# Fitting a nanobody to a DUF305 domain-containing protein

A binder for this site on a DUF305 domain-containing protein from an Actinomycetes bacterium faces a mixed surface. Its helices and a neighboring loop set nonpolar side chains among glutamates and glutamines, so covering the greasy parts risks cutting polar groups off from water.

Target sequence: MSCGDSPPRPRRTTRASLPPSRPPSGPERPMRLRRLIAPAIALLPLVLSACSGHGAHGGAQPAATTETATGLGIDDDNVAFARGMIGHHQQAVEMADLALSPSAKASPTVRALATRIKAEQSPEIEQMTQWLVGWGRPVALADHDGHDMVKMTGMMTDEEMTQLAGAKGVGFDTLWLSLMIEHHRSAIEAASTAKTAGSDAGVIALADRIITSQQAEIAEMQGLLDGQG

Starting nanobody (VHH): QVQLQESGGGLVQAGGSLRLSCKASGILVSKYNTTWYRQAPGKERELVALILSNGFTATVDSVKGRFTISRDNVQNTVYLEMNNLKPEDTAVYYCNAATFRYSLAYWGQGTQVTVSS

A model of the two together, with the target as the first chain:
Amino acid sequence: MSCGDSPPRPRRTTRASLPPSRPPSGPERPMRLRRLIAPAIALLPLVLSACSGHGAHGGAQPAATTETATGLGIDDDNVAFARGMIGHHQQAVEMADLALSPSAKASPTVRALATRIKAEQSPEIEQMTQWLVGWGRPVALADHDGHDMVKMTGMMTDEEMTQLAGAKGVGFDTLWLSLMIEHHRSAIEAASTAKTAGSDAGVIALADRIITSQQAEIAEMQGLLDGQG
Amino acid sequence: QVQLQESGGGLVQAGGSLRLSCKASGILVSKYNTTWYRQAPGKERELVALILSNGFTATVDSVKGRFTISRDNVQNTVYLEMNNLKPEDTAVYYCNAATFRYSLAYWGQGTQVTVSS
Repeated sequence: MSCGDSPPRPRRTTRASLPPSRPPSGPERPMRLRRLIAPAIALLPLVLSACSGHGAHGGAQPAATTETATGLGIDDDNVAFARGMIGHHQQAVEMADLALSPSAKASPTVRALATRIKAEQSPEIEQMTQWLVGWGRPVALADHDGHDMVKMTGMMTDEEMTQLAGAKGVGFDTLWLSLMIEHHRSAIEAASTAKTAGSDAGVIALADRIITSQQAEIAEMQGLLDGQG
Repeated sequence: QVQLQESGGGLVQAGGSLRLSCKASGILVSKYNTTWYRQAPGKERELVALILSNGFTATVDSVKGRFTISRDNVQNTVYLEMNNLKPEDTAVYYCNAATFRYSLAYWGQGTQVTVSS
């Protein structure tokens, strides 16, 4: 008996749309994802090495380089942080847009918070995007082979986003504040981890800013929940 | 059905210019991040330039200053303006549209750019 082998050809038709070939990578930088091939060349090393996943890609990394380093490419942990935090920040911007929609009837205080969060996080998305482009790494993962979407713990589920979109007035404010606090806590956790992992200096600097600003925002939002702001 | 259709490729002499177009149907380009990739024969596909849904753009160093990405939301089209073309820019150019959160990505079929010396 074995795990993973119950499905006959372990093949559930994941229908992920496939990029037309190898990962888009720069030859000199470890773009490294060469996976995105569609041609029916099953040369892929038997995707079916069942239980042999490529777990994390840790390792001592020369993450101290601010840009493309000589000798070594950027550590995969820095890439994963940037991609994950971009997705995380984009969801915060989407939550902010919901609060700014007239249909939410959000309070002036929540709207002011949403405006500020959007203004803070959009430039951080751009900064991380610039890093990924400079590193020669894809900004968004195309899901083609294994559902490689990097998703940070603590992001809102589709159900939570739908619930928020349907809420109004005081109910919207309460839910939005609760969800945004949870959302911020996960960003702080990821940023704290990035600081201790030997990350690139630019990543560490952004992580510091995220921790500082989002801790302050959590305190503000918690005060609003406690005081019914 | 979502479709991305590239056009504007062709044969050009070194030093010349081309403008590639990626016209979308079934989605609004303003809601997606659009990336141009290229793949030369025998080489891996590589990122060239991108434009985020909010309008922010970035290009790889090897084409910085020569290539510019832009978007026309009325025509639902993303452009790659390529100037001062070099033989090493010879490749099939693909556009890709995706969001940060969803795993779905749409690809065009590619347009050939050939730069002769």

All structures and outcomes here are computed rather than measured, with each mutation's effect inferred from how a predictive model rates the interface. Numbering runs sequentially along each chain and follows no antibody scheme.

In the starting model, the nanobody's CDR2 loop lies against the target helix bearing E126, T129, Q130 and V133. Its CDR3 loop reaches target I86, Q90, E94, I125 and V139. Each step mutates the nanobody and is compared with the reference, the best design up to that point.

## The CDR3 and CDR2 contacts

Problem 1. What follows from changing F to V at position 100 and Y to L at position 102, both in CDR3?

Solution. The pair ranks worse than the reference. Binder F100 rests against target I86, Q90, I125 and V139, whereas valine meets only G87, in a different pose. Binder Y102 has no stable contact, and leucine just grazes target D158. Losing the ring at 100 is the likelier cause, though this step cannot separate the two.

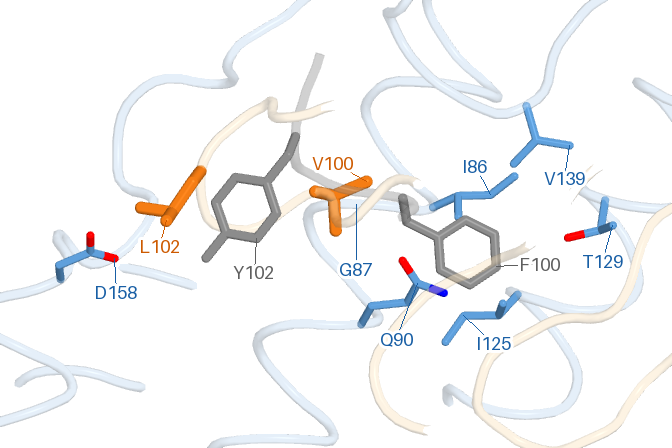
F to V at position 100 and Y to L at position 102 near target I86, Q90 and D158, with old side chains gray, new ones orange and target residues blue. In every panel, a dashed line is a polar contact in that particular model; the text follows the consensus of the predictions, so the two can differ.

Problem 2. How does the design fare with L to G at position 52 in CDR2 and S to I at position 103 in CDR3?

Solution. Predicted affinity falls sharply. In the reference, binder L52 leans on target T129, while S103 brushes target R15, L141, A142 and M149. The variant cannot be placed reliably. Glycine removes a nonpolar side chain and isoleucine restricts the backbone, so either could be responsible.

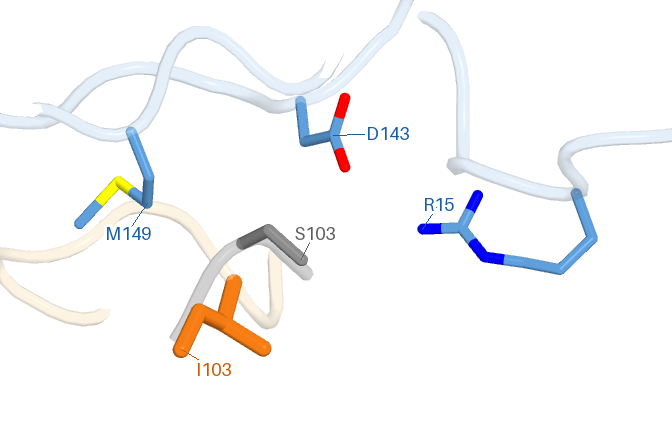
S to I at position 103, overlaid on the reference pose, near target R15, D143 and M149.

Problem 3. What does F to L at position 100 do alone?

Solution. The calculation disfavors it. Leucine only skims target I86, G87 and Q90 and misses I125 and V139. The nanobody shifts, and its L52 comes off target T129. Both side chains are hydrophobic, so the difference probably lies in phenylalanine's reach and flat face.

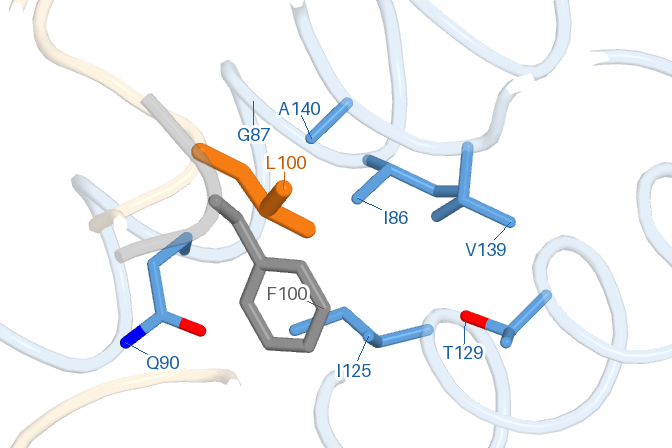
F to L at position 100 among target I86, G87, Q90, I125 and V139.

Problem 4. Where does S to W at position 103 rank?

Solution. It ranks about level, and the reference stands. In a shifted pose, tryptophan lies against target P27, L141, H147 and M149, replacing serine's glancing contacts. More contact here does not translate into higher predicted affinity.

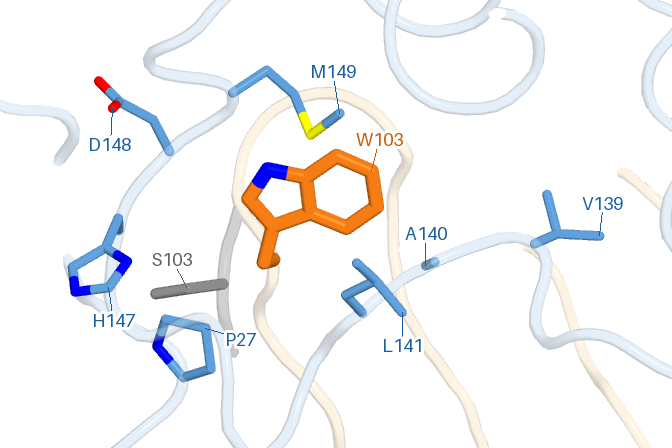
S to W at position 103 near target P27, L141, H147 and M149, with the old binder overlaid on the new pose.

## Along the T129 helix and its neighboring loop

Problem 5. What happens with F to L at position 56 in CDR2 and L to D at position 104 in CDR3?

Solution. The variant scores far below the reference. Binder F56 originally spans target E126, T129 and Q130, and L104 lightly touches target R15. No dependable pose emerges after the change. An aromatic ring can cover the carbon portions of polar side chains, which leucine may do less well, but the new charge could also contribute.

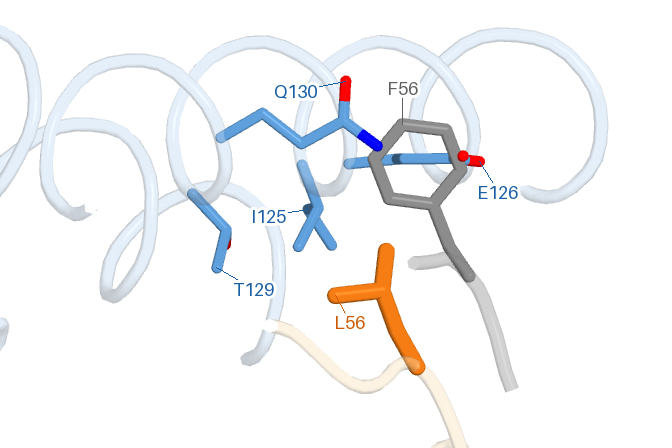
F to L at position 56 beside target E126, T129 and Q130.

Problem 6. How does the model respond to L to S at position 50 in CDR2?

Solution. By the model, this nanobody is less likely to bind. Leucine bridges target T129 and V133 on the helix and V139 in the loop. Serine keeps only a faint touch on V139, and the nanobody sits differently. A small polar side chain appears unable to cover this largely nonpolar patch.

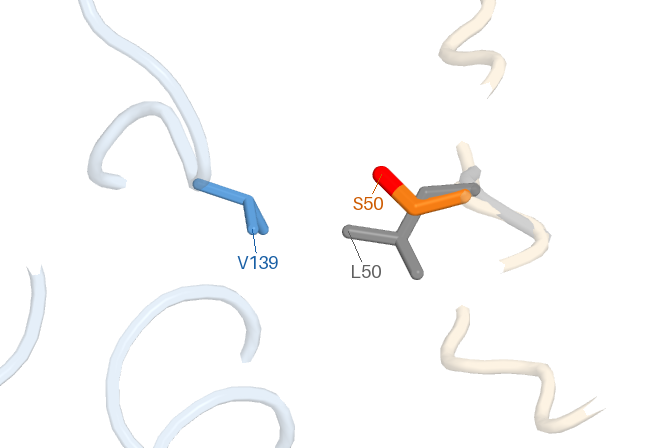
L to S at position 50 near target V139, with the old binder overlaid on the new pose.

Problem 7. What about L to W at position 50, together with A to F at position 98 in CDR3?

Solution. This combination ranks far worse. Binder L50 already fits against target T129, V133 and V139, and A98 just reaches target A140. With both enlarged, the model finds no convincing arrangement. Crowding is plausible, but cannot be assigned to either position.

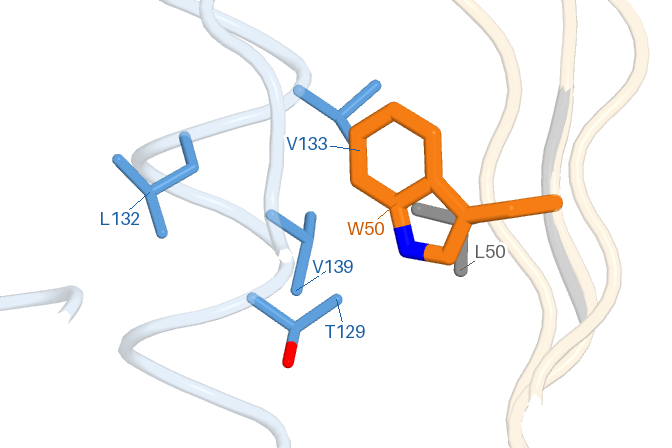
L to W at position 50, overlaid on the reference pose, near target T129, V133 and V139.

Problem 8. What is the effect of A to Q at position 105 in CDR3?

Solution. Predicted affinity is essentially unchanged, so the mutation is not kept. Alanine grazes target S17, whereas glutamine settles against target A142 as the pose shifts. The position seems to have room for a longer polar side chain.

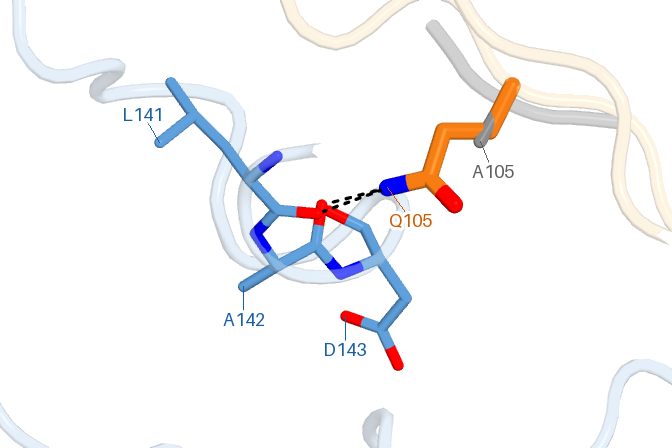
A to Q at position 105 near target L141, A142 and D143, with the old binder overlaid on the new pose.

Problem 9. How does CDR2 take L to S at position 52, F to H at position 56 and T to I at position 59?

Solution. The calculation strongly disfavors the set. Binder L52 and F56 both cover target T129 in the reference, while T59 sits at the edge of target V133. The variant's placement is uncertain. Making 52 and 56 more polar may undo their shared cover of the helix, although the isoleucine's role is unresolved.

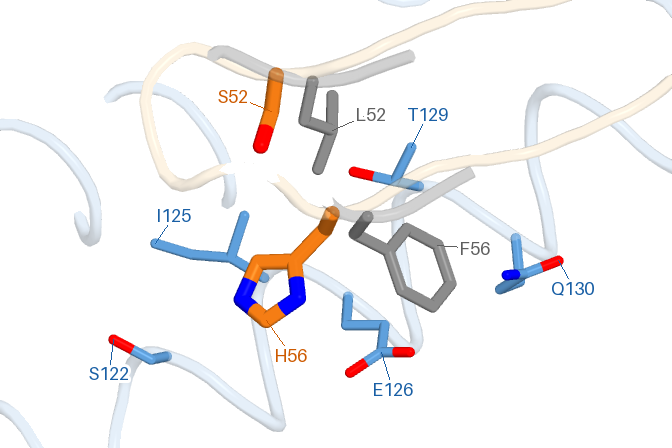
F to H at position 56 and L to S at position 52 beside target E126, T129 and Q130.

Problem 10. What comes of L to P at position 52 and A to K at position 98?

Solution. Predicted affinity drops steeply, leaving the starting design as the reference. No trustworthy pose shows what replaces binder L52 on target T129 or binder A98 near target A140. Proline may distort CDR2, and lysine may bring a long, charged side chain into limited space.

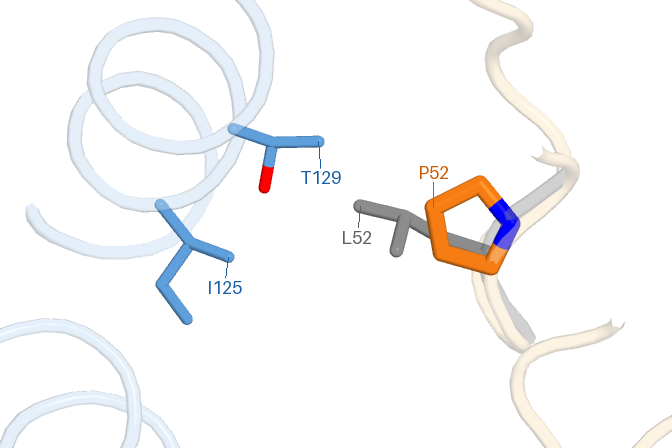
L to P at position 52, overlaid on the reference pose, near target I125 and T129.

## CDR3 beside target A142 and M149

Problem 11. How does S to G at position 103 compare?

Solution. It scores above the reference and takes its place. Of serine's light contacts, glycine keeps only target A142, and the nanobody adopts a different pose. These contacts do not explain the gain. Since bulky tryptophan is neutral here, glycine's backbone freedom is a more plausible reason than its size alone.

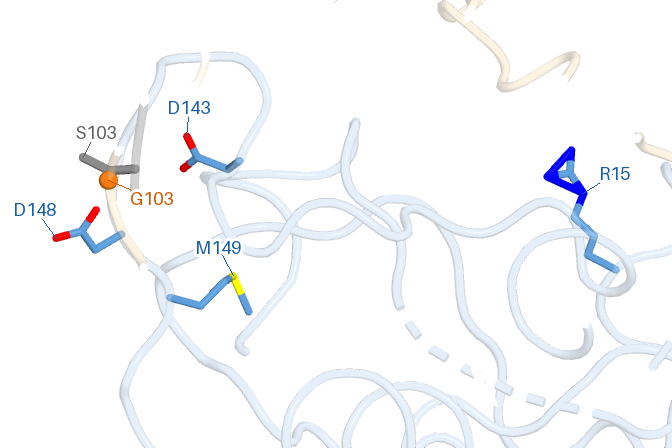
S to G at position 103 near target R15, D143, D148 and M149.

Problem 12. What results from K to L at position 31 in CDR1, with T to S at position 99 and G to R at position 103 in CDR3?

Solution. The design ranks far worse, so G103 stays. Neither 31 nor 99 holds a steady contact before or after. Arginine reaches target M149, while binder Y102 loses that contact. In the shifted pose, binder F100 trades target I125 for G87, and binder V60 leaves target V133. Arginine may rearrange the loop, but the other mutations could act indirectly.

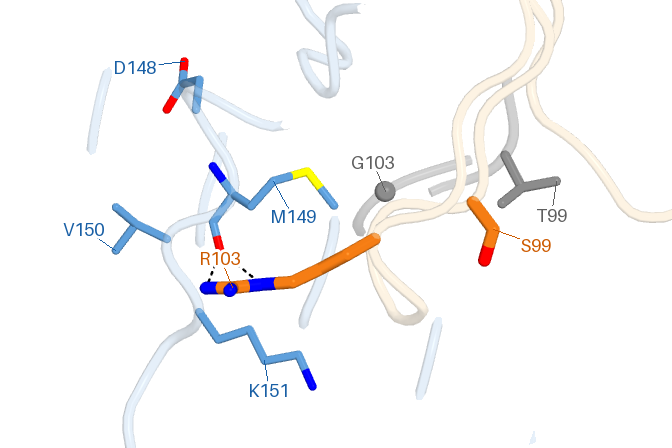
G to R at position 103 and T to S at position 99, with target D148, M149 and K151.

## Around target E126 and A140

Problem 13. Where do L to E at position 52 and T to V at position 59 leave the design?

Solution. It is much less likely to bind, by the model. The reference has binder L52 on target T129 and binder T59 close to target V133, but the variant has no reliable pose. Glutamate might be repelled by nearby target E126. Every replacement of L52 tried ranks far worse, though always alongside other mutations.

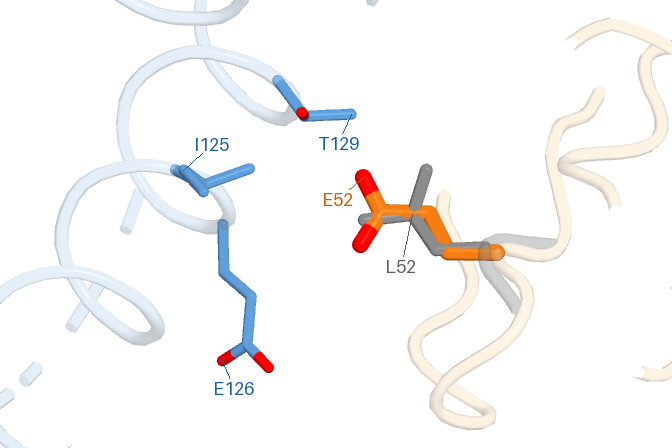
L to E at position 52, overlaid on the reference pose, near target I125, E126 and T129.

Problem 14. What do N to T at position 54 in CDR2 and A to E at position 105 in CDR3 do together?

Solution. Predicted affinity rises, and both enter the reference. Binder N54's hydrogen bond to target E126 gives way to a light touch from threonine. At 105, a marginal contact moves from target A142 to A140 as the pose shifts. The contacts offer no clear explanation, and neither mutation can take sole credit.

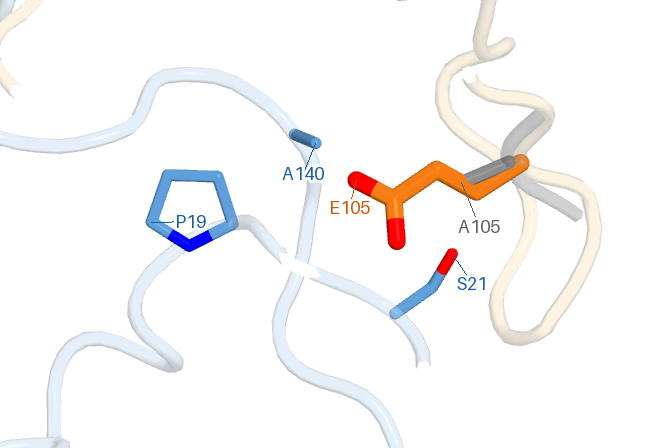
A to E at position 105 near target P19, S21 and A140, with the old binder overlaid on the new pose.

## CDR3 against the Q90 and E94 helix

Problem 15. With binder T54, G103 and E105 in place, how does F to L at position 100 fare?

Solution. It scores below the reference. Phenylalanine now contacts target I86, Q90, I125, V139 and L141, of which leucine retains only I86. Binder R101 gains contacts with target G87, Q91 and M155 in the shifted pose, but these apparently cannot make up for the ring.

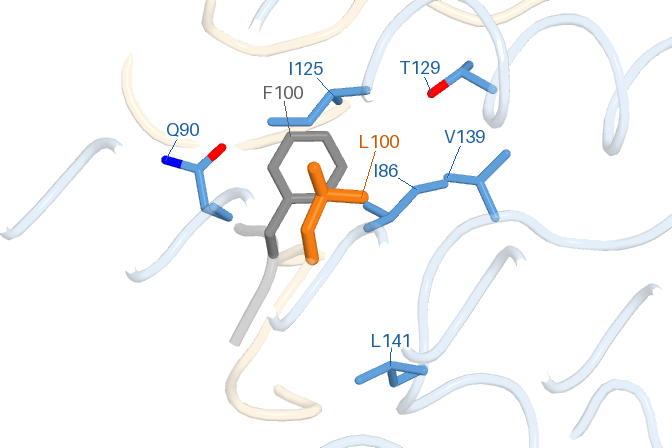
F to L at position 100 among target I86, Q90, I125, V139 and L141.

Problem 16. What happens with A to S at position 98, R to S at position 101 and Y to F at position 102, all in CDR3?

Solution. The calculation favors the set, which becomes the reference. Position 98 still grazes target A140. At 101, a salt bridge to target E94 becomes a hydrogen bond. Binder Y102 rests on target L141 and D143, whereas phenylalanine only brushes M149 in the adjusted pose. Serine may satisfy E94 without the cost of ordering a long arginine, but no mutation is isolated here.

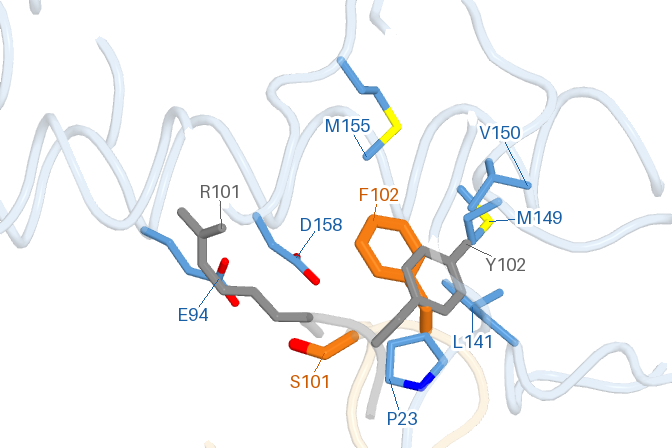
Y to F at position 102 and R to S at position 101 near target E94, L141 and M149.

Problem 17. What follows from Y to N at position 32 in CDR1 and F to L at position 100?

Solution. Predicted affinity falls a long way, and the reference stands. Position 32 has no lasting contact in either form. Leucine lies against target Q90 and E94, giving up I86, I125, V139 and L141, while binder F102 shifts onto target K151. This echoes the other leucine results at 100, though losing Y32 may add to the drop.

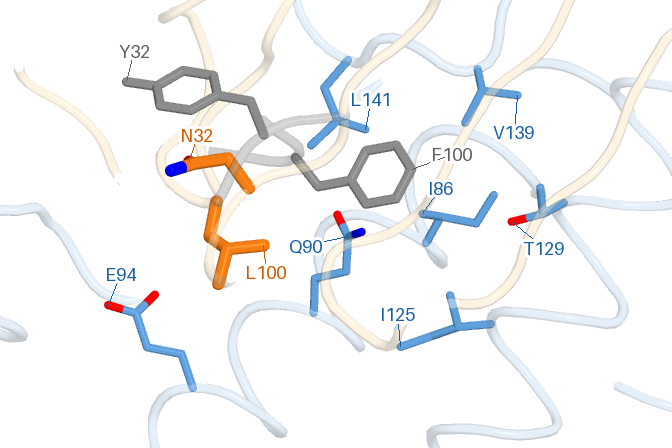
F to L at position 100 and Y to N at position 32, with target I86, Q90, E94, I125 and V139.

## The whole interface

The best design comes from step 16 and ranks far better than the start, with a confidently predicted interface. It carries N to T at position 54, A to S at position 98, R to S at position 101, Y to F at position 102, S to G at position 103 and A to E at position 105.

Final nanobody: QVQLQESGGGLVQAGGSLRLSCKASGILVSKYNTTWYRQAPGKERELVALILSTGFTATVDSVKGRFTISRDNVQNTVYLEMNNLKPEDTAVYYCNASTFSFGLEYWGQGTQVTVSS

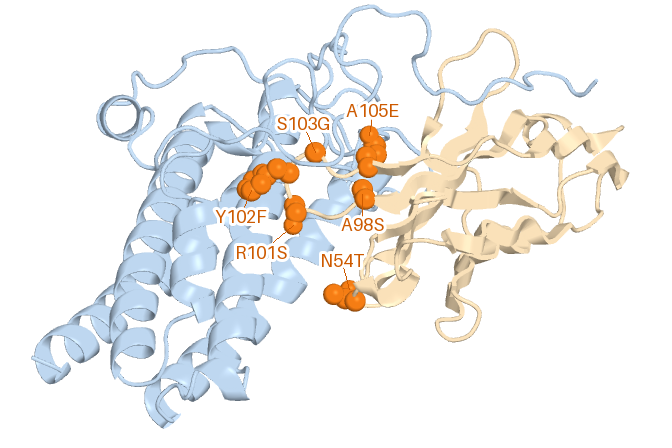
The final complex, with the target pale blue, the binder pale orange and side chains that differ from the start as orange spheres.

The predictions favor a nonpolar core shared between CDR3 and CDR2. Binder F100 has the clearest support, its ring reaching target I86, Q90, I125, V139 and L141. Binder L50 covers target T129, V133 and V139. Binder L52 and F56 extend the hydrophobic cover along that helix, though their evidence comes from combined mutations. Framework L47 and CDR2 A58 also meet target V133 but are untested.

Around this core, the calculation favors glycine at 103. It also favors, as parts of larger changes, short hydroxyl side chains at 54 and 101, which hydrogen-bond to target E126 and E94 respectively in the final model, and glutamate at 105, which lies against target A142.

The predictions argue against smaller aliphatic residues at 100 and serine at 50. With less certainty about the individual causes, they also discourage glycine, proline or polar residues at 52, replacing F56, and bulky residues at 98. What they reward is a well-fitted hydrophobic core with polar partners for the target's glutamates, rather than extra contact at the edge.